Interviewer: The target is an SGNH hydrolase-type esterase domain-containing protein from Negativicutes.

Target sequence: MEHIESKIVAIGDSITYGFPYTSKGSWFNLAVKQLNIEHMNKGINGDTTDGMLERFYKDVLRQKLSHVIIMGGTNDAYAGIAVDEVINNLQTMAELAVDNTIIPIFGLPIPCNDVAAESLLGQYREQICKYAAENNIAIIDFYGAMVDEGSGKIKEGLHSDGIHPNETGYKVMAGVAVEFFTEMKILLIGR

Starting minibinder: SEEEDDEAWARLVRIIFALVAEHGGRMTDEAERRFDEAVEEILGGEPHPPIRAILAYIVRRYRR

The two are predicted to dock like this:
């Protein structure tokens, strides 16, 4: 095992982009900059899993990447998109990544404070976890880091609007991502 | 060009979604024929093997 250069894309929505901050404040950019990993942030505010698949060739498949982090579903949940449709989109993206020699990773979506959307988002998370376990796809558990288990909502102090992390929330998510990337990089040490 | 391939992919994925919605959530034989026509119109006479082959994976996931 020699010098393997990692290049990672995160594809997703506003929570990947880092809204309401610039991408420099996103959990993704904070994590990859701390670890000096080559990267592109492909979060788009308001995006759905349909929209992510529509740009998956441009943002992921034709790029020379080692890994892609796929996190979506929050905006789908607010739009009431059926679980089967969202999961089919996410599974398709993961399969396309594998077929193009890109290691897929799912980011498990954080809670949202809207009860109806969170009910549906919880069903998406359940199916993401099932699929990932069956296919040996790694998960970054952002949900577990951000959820107040007592209320099922985003932990107090980590958000501003019940959907998006605040600055502290993005740093919490970045810490989870740093831990995850560090464990994966054990195999890439050798410079 | 890369921009033409990027746009072709996005257009054809949107067409898959529209056909699936029109045909009850599945790629029926008729929907697939209409998709094949869209592929010929958008990609033209010169094949784009990565895009064409990859789009077939997406279509297959909706076929039952």
């Amino acid at each position: 095992m020699e010098h393997i250069e990692s290049k990672i894309v995160a594809i997703g929505d506003s929570i990947t982009y880092g809204f309401p901050y610039t991408s420099k404040g996103s959990w993704f950019n904070l994590a990859v900059k701390q670890l000096n990993i080559e990267h592109m942030n492909k979060g788009i505010n308001g995006d759905t899993t349909d929209g992510m698949l529509e740009r998956f060739y441009k943002d992921v498949l034709r790029q020379k990447l080692s890994h892609v982090i796929i996190m979506g579903g929050t905006n789908d949940a607010y739009a009431g998109i059926a679980v089967d449709e969202v999961i089919n989109n996410l599974q398709t993206m993961a399969e396309l990544a594998v077929d193009n020699t890109i290691i897929p990773i799912f980011g498990l979506p954080i809670p949202c404070n809207d009860v109806a959307a969170e009910s549906l988002l919880g069903q998406y998370r359940e199916q993401i976890c099932k699929y990932a376990a069956e296919n040996n796809i790694a998960i970054i558990d952002f949900y577990g880091a951000m959820v107040d288990e007592g209320s099922g909502k985003i932990k107090e102090g980590l958000h501003s609007d019940g959907i998006h992390p605040n600055e502290t929330g993005y740093k919490v998510m970045a810490g989870v991502a740093v831990e995850f990337f560090t464990e994966m990089k054990i195999l890439l040490i050798g410079r | 060009s890369e921009e033409e391939d990027d746009e072709a992919w996005a257009r054809l994925v949107r067409i898959i979604f529209a056909l699936v919605a029109e045909h009850g959530g599945r790629m029926t034989d008729e929907a697939e024929r209409r998709f094949d026509e869209a592929v010929e119109e958008i990609l033209g006479g010169e094949p784009h093997p990565p895009i064409r082959a990859i789009l077939a994976y997406i279509v297959r996931r909706y076929r039952r």

Designer: All structures and binding outcomes here are computational estimates, and none has been measured.

Interviewer: What does D6→E/F17→N do to the binder?

Designer: The modelled interface deteriorates sharply, leaving no reliable placement. Both sites lie in helix 1, where D6 pairs with target R62 and F17 covers target D50 and L53. Glutamate keeps the charge while asparagine gives up the ring, but their effects can't be separated.

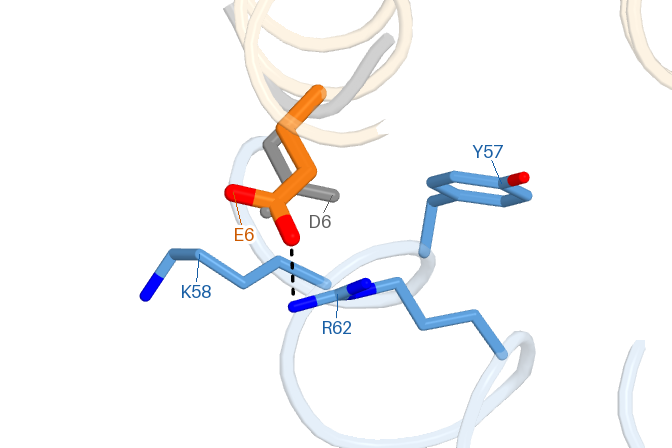
D6→E near target Y57, K58 and R62, with the old side chain gray, the new one orange and target residues blue. In every panel, a dashed line is a polar contact in that particular model; some don't hold up in repeat predictions, and the text doesn't count them.

Interviewer: And E2→W/Y57→H?

Designer: That variant is expected to be a much weaker binder, with no trustworthy pose. Tryptophan cannot replace E2's salt bridge to target R62, and histidine offers target L96 less hydrophobic surface than the binder's helix 3 tyrosine.

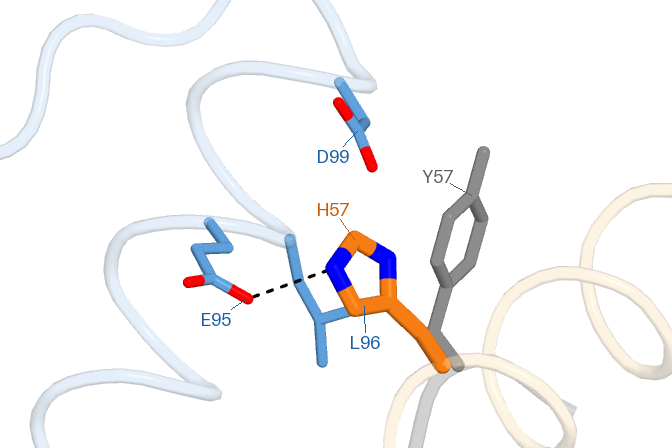
Y57→H beside target E95, L96 and D99.

Interviewer: How about E2→I/Y62→E?

Designer: The modelled interface deteriorates. Glutamate preserves the hydrogen bond from binder position 62 to target N88. Isoleucine still touches target R62 but loses the salt bridge, a plausible cost.

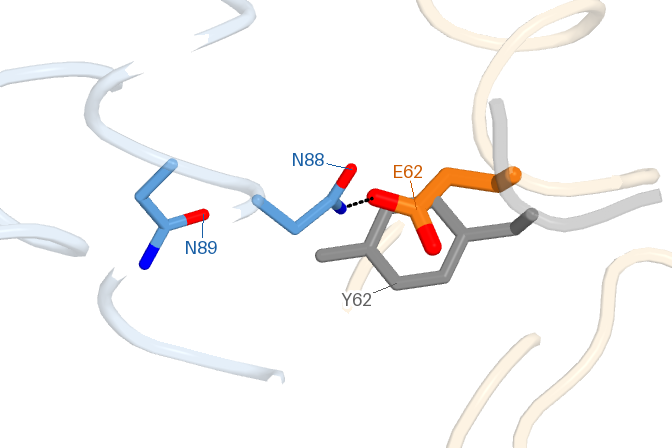
Y62→E with target N88 and N89.

Interviewer: What comes of A10→L/I58→T/Y62→L?

Designer: A far weaker binder is expected, and its position is uncertain. Leucine adds bulk where A10 grazes target E54, threonine makes binder position 58 more polar near target L53, and the other leucine cannot hydrogen-bond to target N88.

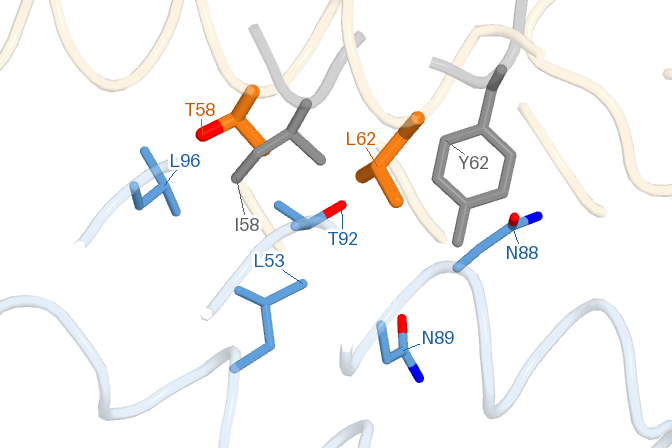
Y62→L/I58→T among target L53, N88, N89, T92 and L96.

Interviewer: And E2→R/R14→H?

Designer: It is expected to be a weaker binder. Binder R2 puts positive charge beside target R62, and H14 trades a salt bridge with target E54 for a hydrogen bond. Both probably reduce attraction, although binder F17 gains contact with E54.

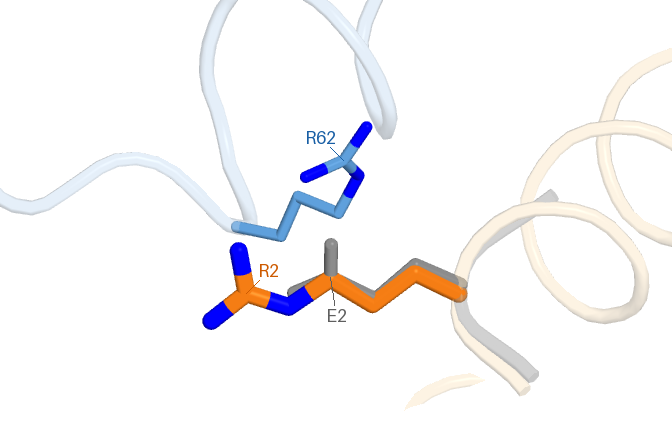
E2→R next to target R62.

Interviewer: What about I54→V/I58→D/R61→H, all in helix 3?

Designer: The modelled interface deteriorates badly, and no dependable arrangement emerges. Binder R61 normally hydrogen-bonds to target N88, Q91 and T92 and pairs with E95, a span histidine may not cover. Meanwhile aspartate brings charge near target L53, and valine shortens the side chain against target L61 and L96.

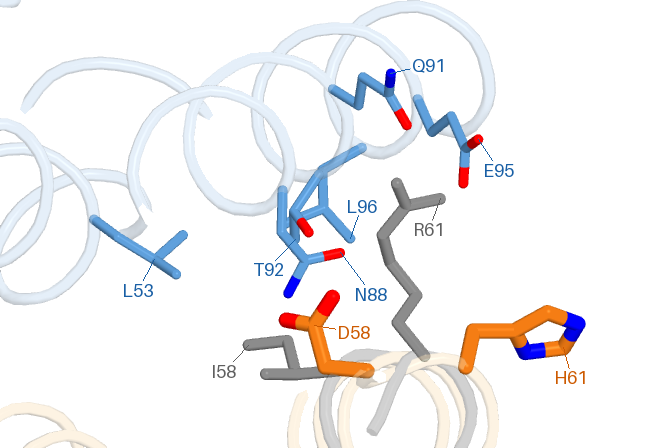
R61→H/I58→D overlaid on the earlier design's pose, with target L53, N88, Q91, T92, E95 and L96.

Interviewer: How does E2→D/D6→K/W9→V fare?

Designer: We expect a much weaker binder, with no credible docking. Of the acids facing target R62, one is shortened and the other turns positive. Valine also removes the W9 ring, which rests against target E54, Y57 and L96 and hydrogen-bonds to the backbone of L53 and E54.

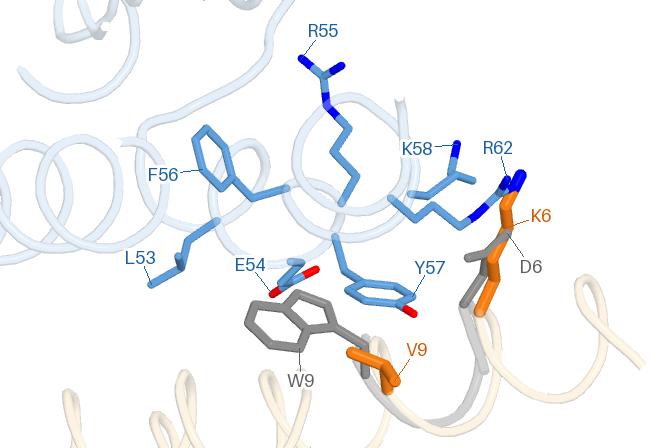
W9→V/D6→K superimposed on the earlier design's pose, with target L53 through K58 and R62.

Interviewer: And W9→F/F17→R/R60→E?

Designer: The modelled interface improves, making this the running best. Binder R17 forms salt bridges with target D50 and E54 and hydrogen-bonds to D50's backbone, which may suit that acidic patch better than phenylalanine. F9 loses tryptophan's hydrogen bonds and L96 contact but stays against target E54 and Y57. Binder position 60 has no consistent contact either way. No substitution can claim the gain alone.

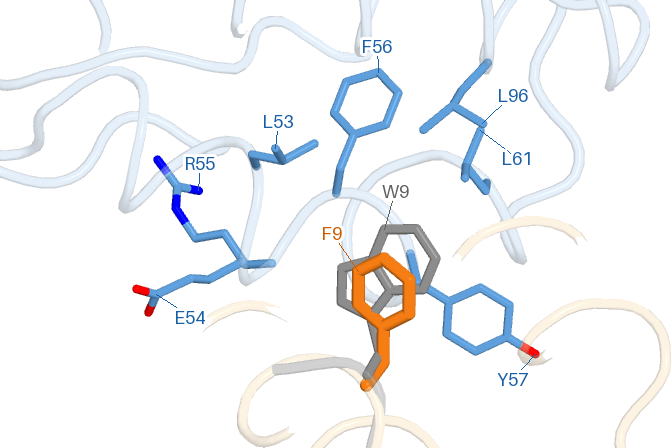
W9→F with target L53 through Y57, L61 and L96.

Interviewer: On that background, what does E2→R/A10→S give?

Designer: A weaker binder is expected. Arginine again faces the like charge of target R62, and serine loosens the contact that binder A10 now makes with target E54.

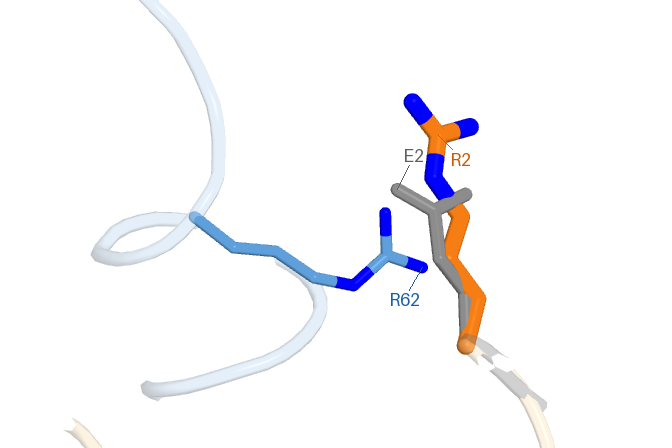
E2→R alongside target R62.

Interviewer: And D5→E/R14→W/I54→K?

Designer: The modelled interface deteriorates severely, with no convincing pose. Tryptophan cannot keep R14's salt bridge to target E54, and lysine brings charge to a hydrophobic patch of target Y57, L61 and L96. Binder D5 only brushes the target, so lengthening it seems less important.

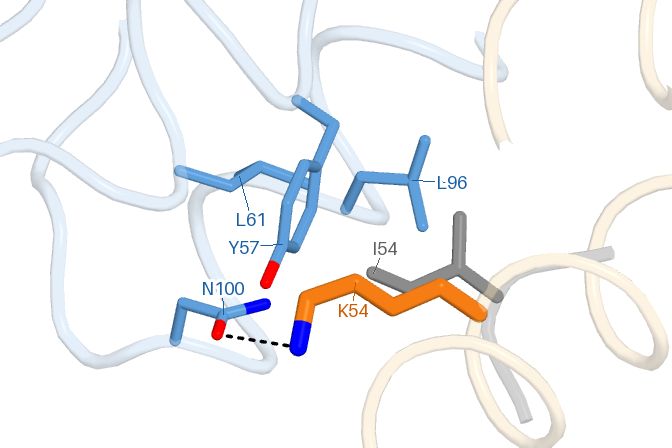
I54→K near target Y57, L61, L96 and N100.

Interviewer: What happens with H48→N/I54→A?

Designer: This is expected to be a stronger binder, and it becomes the running best. Binder position 48, in a loop, makes no lasting contact before or after. Alanine only skims target L61 and L96, where isoleucine sat snugly, while binder D6 gains contact with target R62. The binder may settle differently, but the contacts don't really explain the gain.

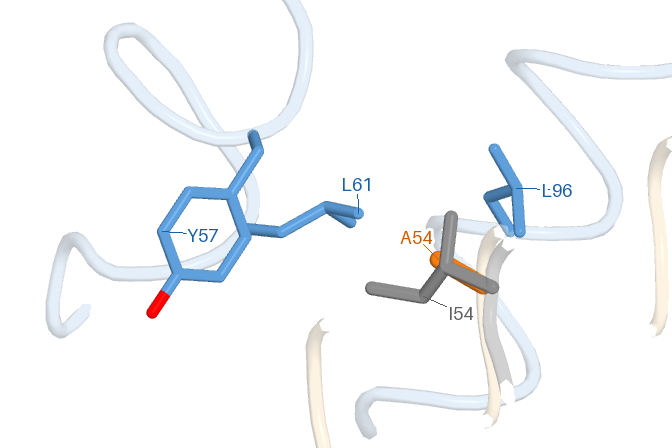
I54→A facing target Y57, L61 and L96.

Interviewer: How about R17→N/I51→P/R61→H?

Designer: The modelled interface deteriorates greatly, and the placement becomes unreliable. Both lost arginines made salt bridges, R17 with target D50 and E54, and R61 with target E95. Proline replaces a side chain lying against target Y57 and may also disturb helix 3.

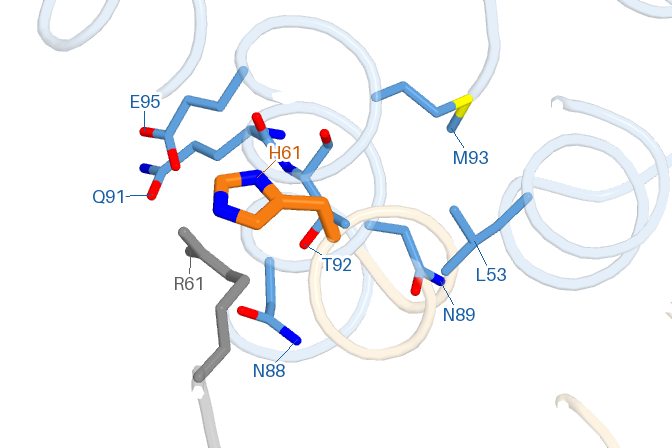
R61→H laid over the earlier design's pose, with target L53, N88, N89, Q91, T92, M93 and E95.

Interviewer: And D5→L/R17→F/Y57→D?

Designer: It is expected to be a far weaker binder. F17 touches target D50 and L53 but has no salt bridges. Binder D57 loses the hydrogen bond tyrosine now makes to target E95 and sits near target D99, probably repelling it. L5 loses a faint contact with target Y57.

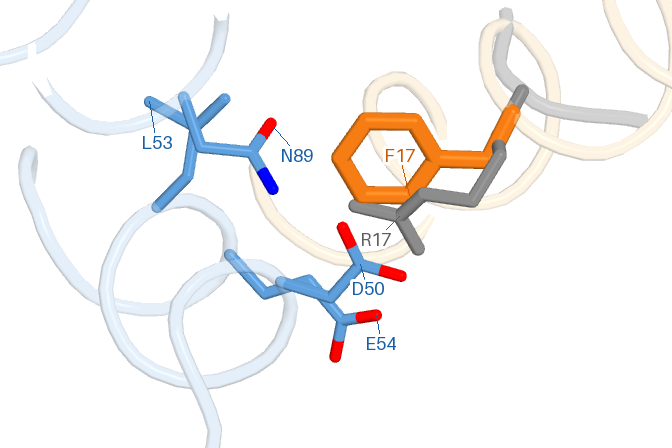
R17→F with target D50, L53, E54 and N89.

Interviewer: What does R17→Q/Y57→K do?

Designer: The modelled interface improves, so both substitutions enter the running best. Binder K57 lies along target E95 and L96 and forms salt bridges with E95 and D99, a likely match for its greasy stem and charged tip. Q17 gives up arginine's salt bridges but hydrogen-bonds to target D50's side chain and backbone. The gain comes despite binder Y62 losing its bond to target N88 and A10 easing away from target E54.

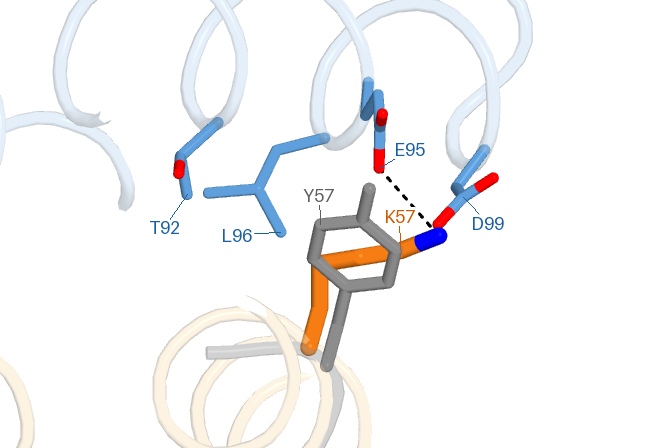
Y57→K against target T92, E95, L96 and D99.

Interviewer: And A10→N/V13→F?

Designer: A much weaker binder is expected. N10 stays marginal to target E54, and F13 contacts target L53 and E54 as valine did. However, binder F9 and R14 lose close contact with E54, and Q17 loses its bond to target D50's backbone. The added bulk may push helix 1 away.

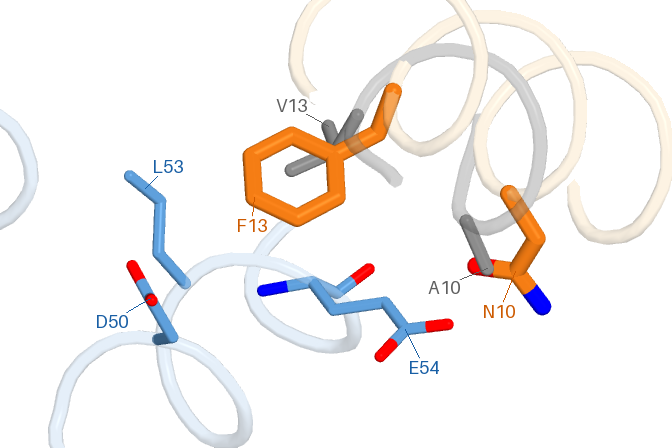
V13→F/A10→N near target D50, L53 and E54.

Interviewer: What about A10→R/Q17→Y/L19→I?

Designer: The modelled interface deteriorates. Binder R10 and Y17 both reach target E54, but tyrosine keeps only the backbone hydrogen bond to target D50, and binder V13 loses target L53. Larger side chains may spoil the fit here. Binder position 19 remains without a regular contact.

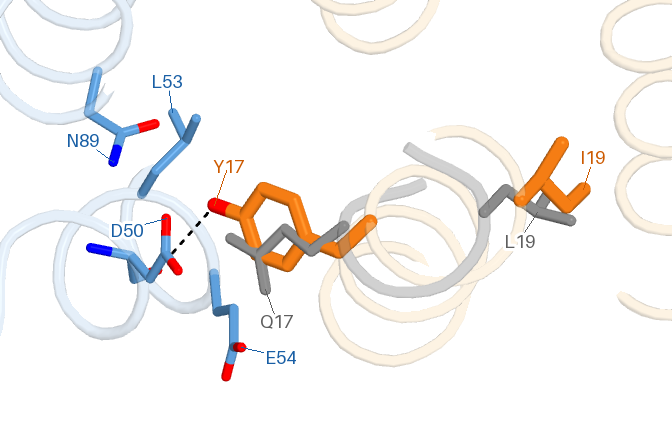
Q17→Y/L19→I with target D50, L53, E54 and N89.

Interviewer: Which design comes out best overall?

Designer: The one carrying W9→F/F17→Q/H48→N/I54→A/Y57→K/R60→E. It is expected to be a much stronger binder than the start, and its interface is modelled with confidence.

Final sequence: SEEEDDEAFARLVRIIQALVAEHGGRMTDEAERRFDEAVEEILGGEPNPPIRAALAKIVERYRR

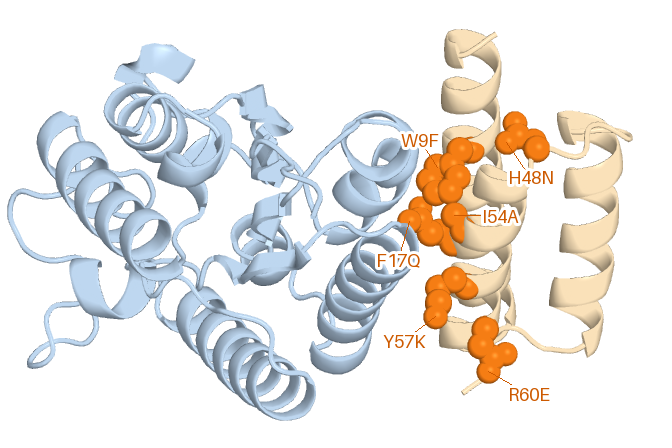
The final complex, with the target pale blue, the binder pale orange and side chains that differ from the start as orange spheres.

Interviewer: What does this target want from a binder?

Designer: The predictions favor complementary charges around a compact hydrophobic contact, though substitutions always come in groups, so each preference is an inference. On helix 1, they favor acids at 2 and 6 for target R62, an aromatic at 9 against target E54 and Y57, small residues at 10 and 13, and arginine at 14 for target E54. Position 17 does best with a long, flexible hydrogen-bond donor, glutamine or arginine, facing target D50.

On helix 3, they favor isoleucine at 51 against target Y57, alanine at 54, and isoleucine at 58 against target L53, T92 and L96. Lysine at 57 suits target E95 and D99, while arginine at 61 engages target N88, Q91, T92 and E95.

They disfavor positive charge beside target R62, an acid beside target D99, charge at binder positions 54 and 58, extra bulk at 10 and 13, and histidine in place of the arginines at 14 and 61.